Designing a minibinder against a DUF177 domain-containing protein

An exposed set of beta strands poses a mixed chemical problem: a binder must cover nonpolar side chains while accommodating the polar and charged groups beside them, which are costly to pull away from water. The site here, on a DUF177 domain-containing protein from Halobacteroidaceae, was such a surface. All structures and binding outcomes below were predicted by computation, and none was measured in an experiment.

Target sequence: MNIKVNVESIKENLGTNLKQEFDVFLEDMLIQGREISFENPAKFDVTIINSSEEYIVMAHVKLRAILPCSRCLEEFSMNLEFDFNFELSKDEVVDDEISVGEGLLKELRLAFPMQAVCDEQCKGLCPSCGKNLNQEDCDCFMHKVDPRLAKLQKLLKEDE

Starting binder, a helical protein of 64 residues: DDIDELLRAAAIFIKSRDEERLLRLFRSFSDDNLIRIYANSPFRGDGRDFLAEAIREVLEERSQ

Here is the predicted structure of the unmutated complex.
């Protein structure tokens, strides 16, 4: 992903800043073992300050991701909004351009929660039959008895 | 407002206690902007002291 900001407008004036807004088109990616897609474009706001000896890059990202719920595995959309920043020595700047794509990818991977749920009250999947308990009723875990225990219970009752 | 962006940048180095980068940043600012950053800073306690010391150092450099 190649996202570059040209700093020509501020390179001659210490303490000045520039702001640039991007629509960024994100490809599907694998994050923490989850297949994630995006409702493109992501909104990417960059501010760059011409500091002494370096540029300070500050980015704000807003996007909507599509990923599986950690409880019920159904795909859902979630909004993500995060900031990241880095500094770049002026000696490292080539052609008055600063690359921000690597920083975006790094911080995007960190922005996802370890567990993402479609709803705070998501009931998840039945551990026995795999039904989505948000969409269907299931009595498996309420009525399911280990067949070995059920046989034993019957035998105990018959000895009475 | 430009002051908000300057304050956001300063906040990065105040939170990380990176004095060297904070001083480099403040050396790029006018005296007026340094005073505005102090007046508009949300930091309190040790963070505000760190900010004030960095501003004072830059202003002292300029008065010599």
């Amino acid at each position: 992903m190649n996202i570059k900001v040209n700093v020509e407008s501020i390179k001659e004036n210490l303490g000045t800043n520039l702001k640039q807004e991007f629509d960024v088109f994100l490809e599907d990616m694998l994050i923490q073992g989850r297949e994630i897609s995006f409702e493109n474009p992501a909104k990417f706001d960059v501010t760059i300050i011409n500091s002494s000896e370096e540029y300070i890059v500050m980015a704000h990202v807003k996007l909507r991701a599509i990923l599986p719920c950690s409880r019920c595995l159904e795909e859902f959309s979630m909004n993500l909004e995060f900031d990241f920043n880095f500094e770049l020595s002026k000696d490292e700047v080539v052609d008055d351009e600063i690359s921000v794509g690597e920083g975006l990818l790094k911080e995007l991977r960190l922005a996802f929660p370890m567990q993402a749920v479609c709803d705070e009250q998501c009931k998840g999947l039945c551990p026995s039959c795999g039904k989505n308990l948000n969409q269907e009723d299931c009595d498996c875990f309420m009525h399911k008895v280990d067949p070995r225990l059920a046989k034993l219970q019957k035998l105990l009752k018959e000895d009475e | 407002d430009d002051i908000d962006e300057l304050l956001r940048a300063a906040a990065i180095f105040i939170k990380s206690r990176d004095e060297e980068r904070l001083l480099r940043l403040f050396r790029s600012f006018s005296d007026d902007n340094l005073i505005r950053i102090y007046a508009n800073s949300p930091f309190r306690g040790d963070g505000r002291d760190f900010l004030a010391e960095a501003i004072r150092e830059v202003l002292e450099e300029r008065s010599q």

The target's strands displayed nonpolar I49, I56 and M58 near charged K19, E54 and E87, with L14 and S51 to E53 in loops. The starting binder met this surface with its first two helices and the loop after them. Each mutant was made from the running best, initially the starting design, and compared with it.

1. The first mutant combined I12E and R21A. In helix 1, I12 had rested against target M58 and N85; in helix 2, R21 had formed salt bridges with target E54 and E87. Computed binding went down sharply, and no reliable bound arrangement emerged. A carboxylate beside methionine and the loss of the salt bridges were both plausible causes, but their effects could not be separated.

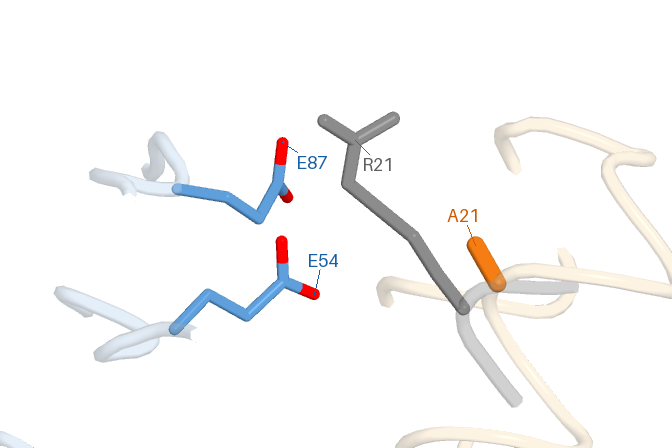
R21A is overlaid on the earlier design's pose, with the old side chain in gray, the new one in orange, and target E54 and E87 in blue. Each close-up shows one of several predicted models, with close polar atoms joined by dashes; the discussion ignores those that don't recur across predictions.

2. R21Y alone exchanged the arginine that paired with target E54 and E87 for an aromatic residue. This mutant was a far poorer predicted binder and could not be placed on the target with confidence. Tyrosine can donate a hydrogen bond but has no positive charge, which suggested that these glutamates needed a cationic partner.

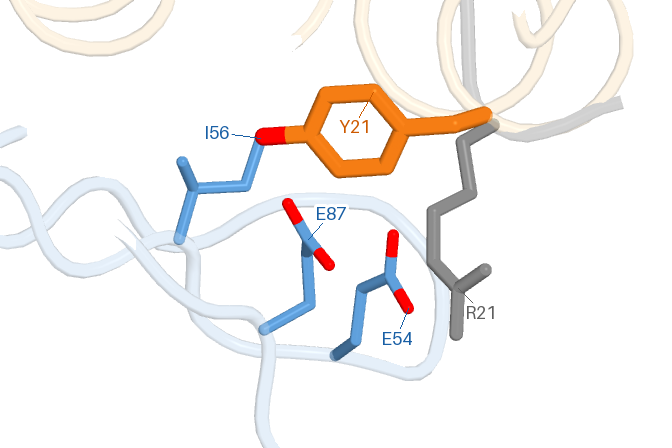
R21Y is superimposed on the earlier pose beside target E54, I56 and E87.

3. R8L and S28T came together. R8, in helix 1, had lain against target M58, and S28, in helix 2, against target L14 and S51. The pair underperformed badly in silico, leaving no trustworthy contacts to inspect. Leucine may have lacked arginine's reach, or the branched threonine may have crowded the target's loops.

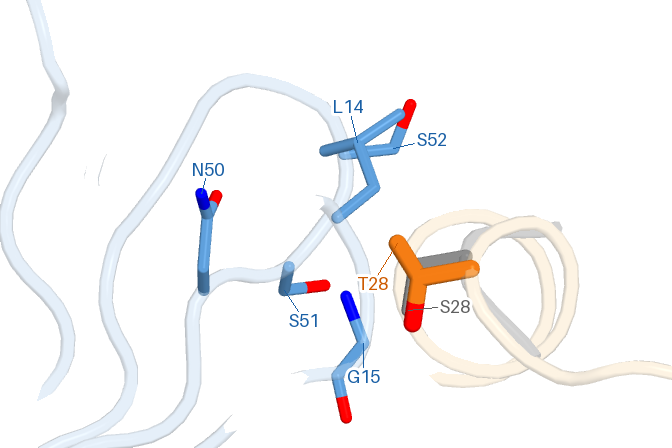
S28T appears on the earlier pose among target L14, G15 and N50 to S52.

4. A9N and R24N put asparagine in both contacting helices. A9 had touched target M58, while R24 had made salt bridges to target E53 and E54. Computed binding fell steeply, and the binder's placement became uncertain. Either a polar amide against methionine or the removal of a charge facing the acidic pair could have been responsible.

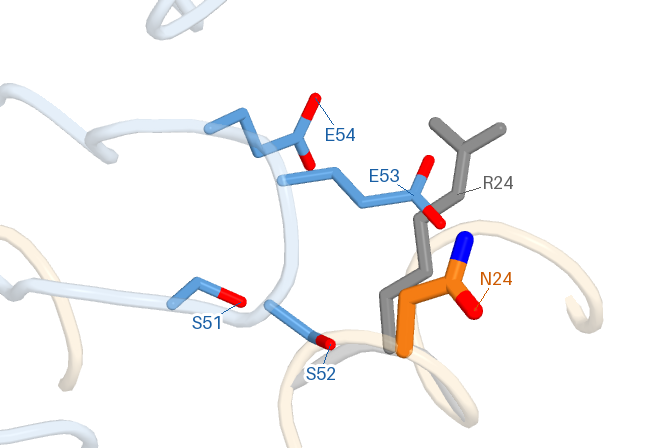
R24N is laid over the earlier pose next to target S51, S52, E53 and E54.

5. I12A shortened the side chain lying on target M58 and N85, and E20D changed a helix 2 residue with no persistent target contact. The result was a much poorer predicted binder without a dependable docking position. Lost nonpolar packing at position 12 seemed the likelier cause, although aspartate also favors helices less than glutamate does.

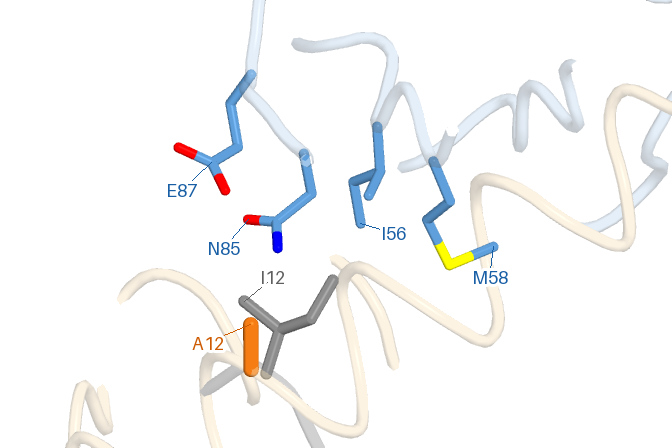
I12A is shown on the earlier pose with target I56, M58, N85 and E87.

6. S28A removed the hydroxyl from the serine beside target L14 and S51. Computed binding went up, and this mutant became the running best. A28 kept the same neighbors, while binder F29 gained contact with target I49. Alanine probably suited the spot because it stabilizes helices and sits against leucine without burying a polar group.

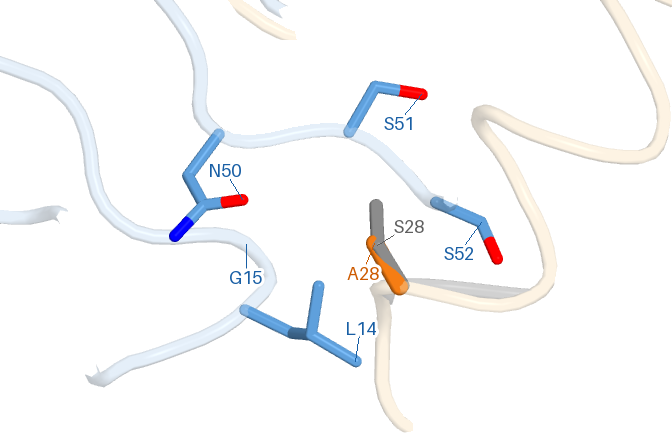
S28A is shown amid target L14, G15 and N50 to S52.

7. The next mutant carried E5D, F13I and A28V. In helix 1, E5 had touched target T47 and formed a salt bridge with target K19, and F13 had covered target I56 and E87. A28 had adjoined target L14 and S51. The mutant underperformed by a wide margin in silico and gave no credible complex. A shorter acid, a missing ring or extra bulk at position 28 might each have contributed.

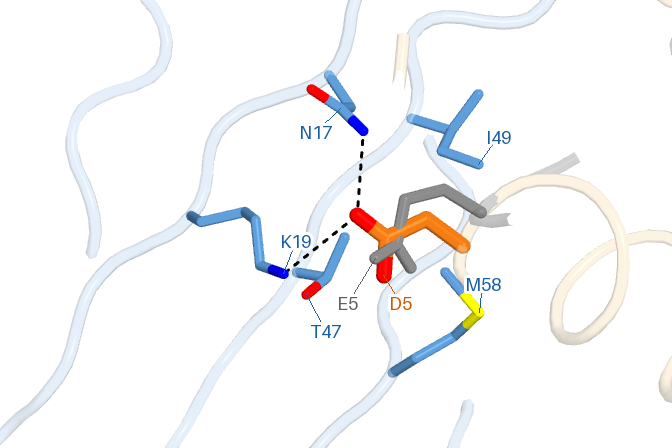
E5D is drawn with target N17, K19, T47, I49 and M58.

8. E5V replaced the glutamate that met target K19 and T47, while F43A trimmed a loop residue with no lasting target contact. This was a better predicted binder, and both replacements were carried forward. V5 lay against target N17, T47 and I49, binder D2 took over the salt bridge to target K19, and binder A9 lost a contact with target I56. Valine plausibly supplied nonpolar cover while the lysine stayed paired, though a contribution from F43A could not be excluded.

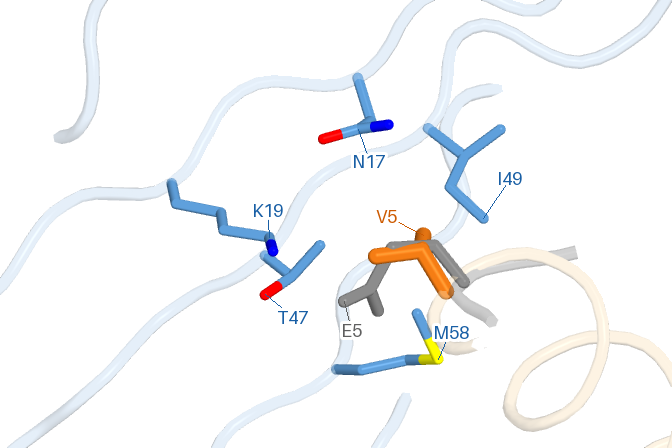
E5V faces target N17, K19, T47, I49 and M58.

9. I12Y put an aromatic ring where isoleucine had met target M58 and N85. Computed binding went down. The tyrosine lay along target N85 and E87, hydrogen bonding to the backbone of the former and also to the latter, but it no longer touched target M58. The new polar contacts, which compete with water, apparently did not repay the lost nonpolar packing.

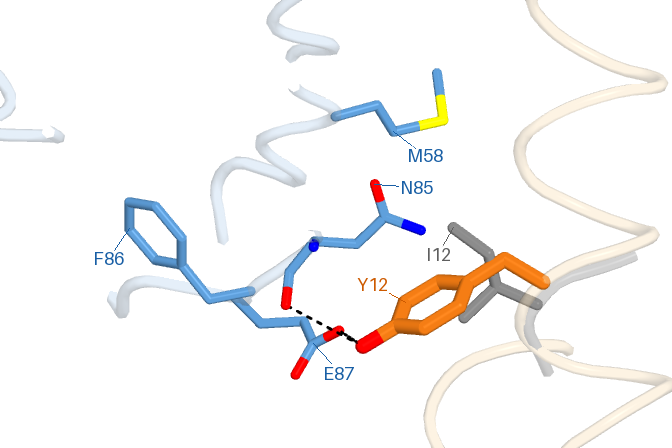
I12Y is pictured beside target M58, N85, F86 and E87.

10. A9V, I12V and F29M were all nonpolar exchanges. A9 had contacted target M58, I12 had contacted target M58 and N85, and loop residue F29 had rested on target G15. Predicted binding was far weaker, with no well-defined bound position. Shape therefore seemed to matter as well as hydrophobicity, though no single replacement could be blamed.

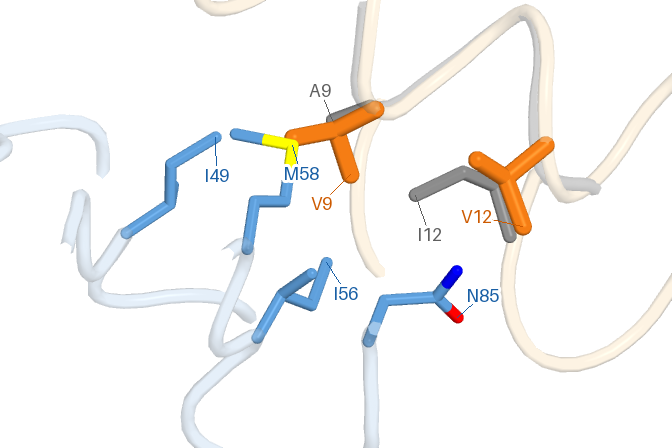
I12V and A9V are overlaid on the earlier pose near target I49, I56, M58 and N85.

11. V5A, A9I and R21K altered the valine on target N17, T47 and I49, the alanine on target M58, and the arginine paired with target E54 and E87. In silico, the mutant greatly underperformed the running best, and its contacts could not be assigned reliably. Like the earlier enlargements of A9, isoleucine may have crowded the strands. Reduced packing at position 5, or lysine's inability to match arginine's broad charged group, offered other explanations.

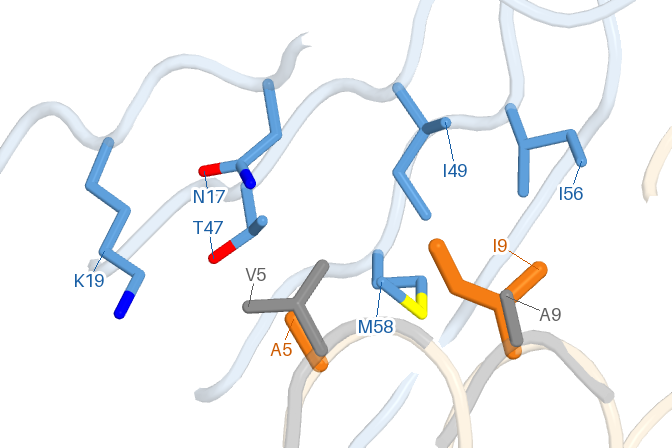
V5A and A9I are set on the earlier pose with target N17, K19, T47, I49, I56 and M58.

12. F13Y added a hydroxyl to the ring lying over target I56 and E87. It outperformed the running best in silico and took its place. Y13 retained both contacts and added a hydrogen bond to target E87. The likely lesson lay in the contrast with I12Y: here the polar bond came without sacrificing the existing packing.

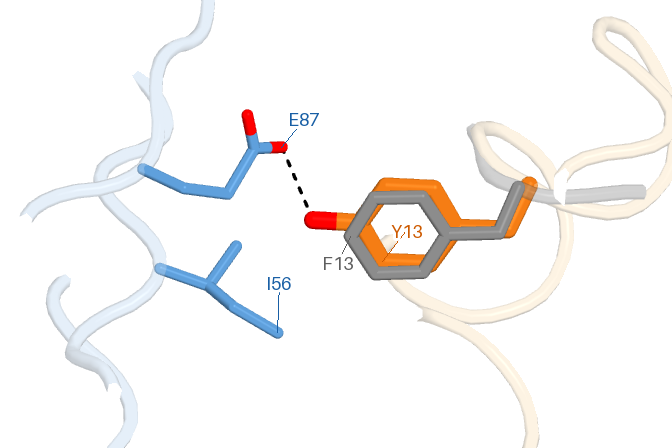
F13Y is shown against target I56 and E87.

13. L51M changed a helix 4 residue that had no sustained contact with the target. Computed binding stayed about the same, and the replacement was not kept. Methionine did not engage the target either, as seemed reasonable for a conservative change away from the interface.

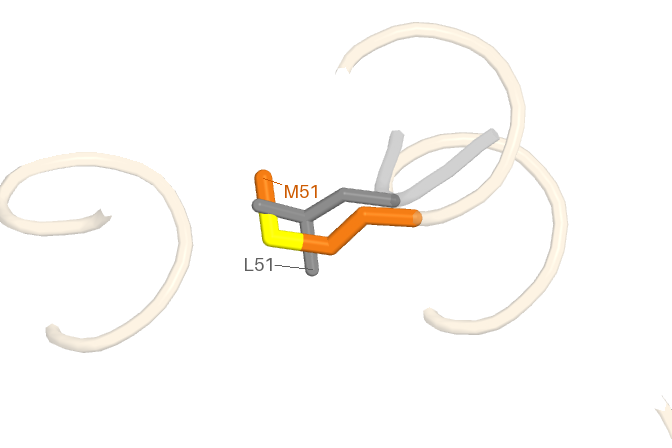
L51M is shown with no target residue near enough to draw.

14. G47D introduced a charge in helix 4, at a glycine outside the interface. The mutant was neither a better nor a poorer predicted binder to any clear degree, so the running best stood. The aspartate found no target partner, probably because it lay too far away.

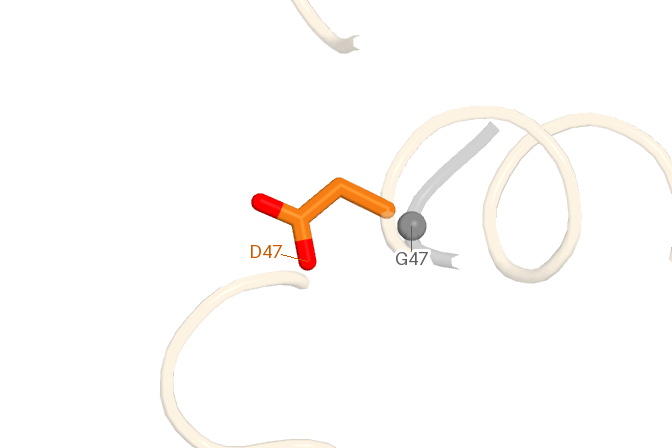
G47D appears without target residues, none being close by.

15. A39E placed an acid in helix 3, where alanine had made no regular contact with the target. Performance in silico was essentially unchanged, and A39 was retained. The glutamate also stayed clear of the target, suggesting that this position tolerated a charge without benefiting from it.

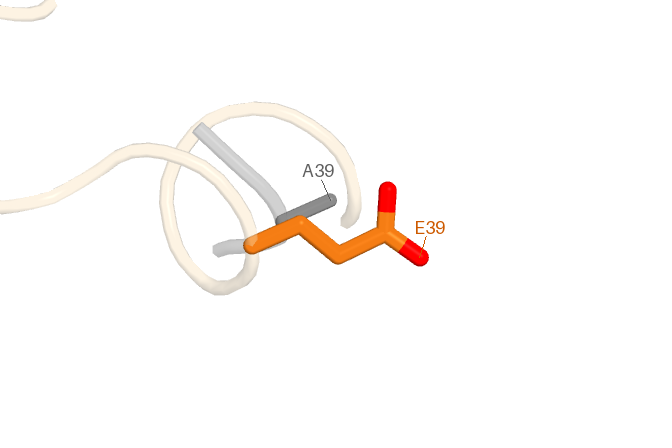
A39E is drawn with no target residue in range.

16. L6M, I37V and A54G changed helices 1, 3 and 4, respectively, at residues that had not consistently touched the target. Computed binding went up, and all three were kept. M6 only grazed target G15 and I49, V37 and G54 remained out of contact, and binder R24 gained packing against target E53. These small differences did not clearly explain the gain, and none of the replacements was tested alone.

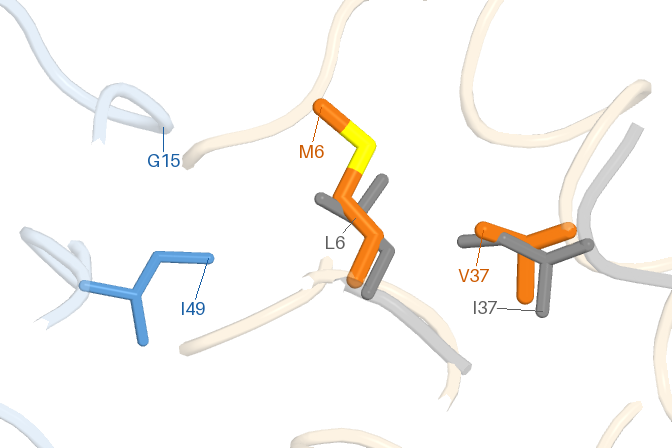
L6M and I37V are shown with target G15 and I49.

That mutant was the overall best. It carried E5V, L6M, F13Y, S28A, I37V, F43A and A54G, had a confidently modelled interface, and was a far better predicted binder than the starting design.

Final sequence: DDIDVMLRAAAIYIKSRDEERLLRLFRAFSDDNLIRVYANSPARGDGRDFLAEGIREVLEERSQ

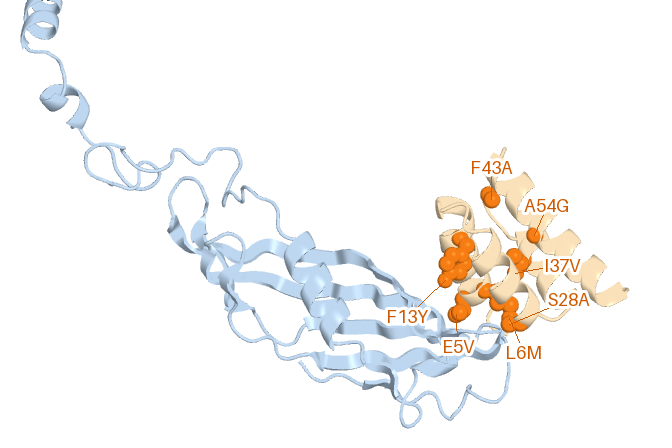
The whole final complex shows the target in pale blue and the binder in pale orange, with side chains that differ from the start as orange spheres.

Against this target, the predictions favored a closely fitted nonpolar face on binder helix 1. Valine at position 5 covered target N17, T47 and I49, while binder R8, a small A9 and an aliphatic I12 gathered around target M58. Tyrosine at position 13 both covered target I56 and hydrogen bonded to target E87.

On helix 2, the predictions favored keeping arginines at positions 21 and 24, opposite target E53, E54 and E87, and preferred alanine to serine at position 28. Binder L25 and F29 completed the nonpolar cover over target I56, G15 and I49, and backbone hydrogen bonds linked binder R24 and L25 to the target loop at S51 and S52.

The predictions argued against replacing R21 with a neutral residue and against trading the packing of I12 for hydrogen bonds. Enlarging A9, putting a branched residue at position 28 and removing the charge of R8 or R24 also looked unfavorable, although these were seen only alongside other replacements. Single replacements away from the interface left computed binding about where it was.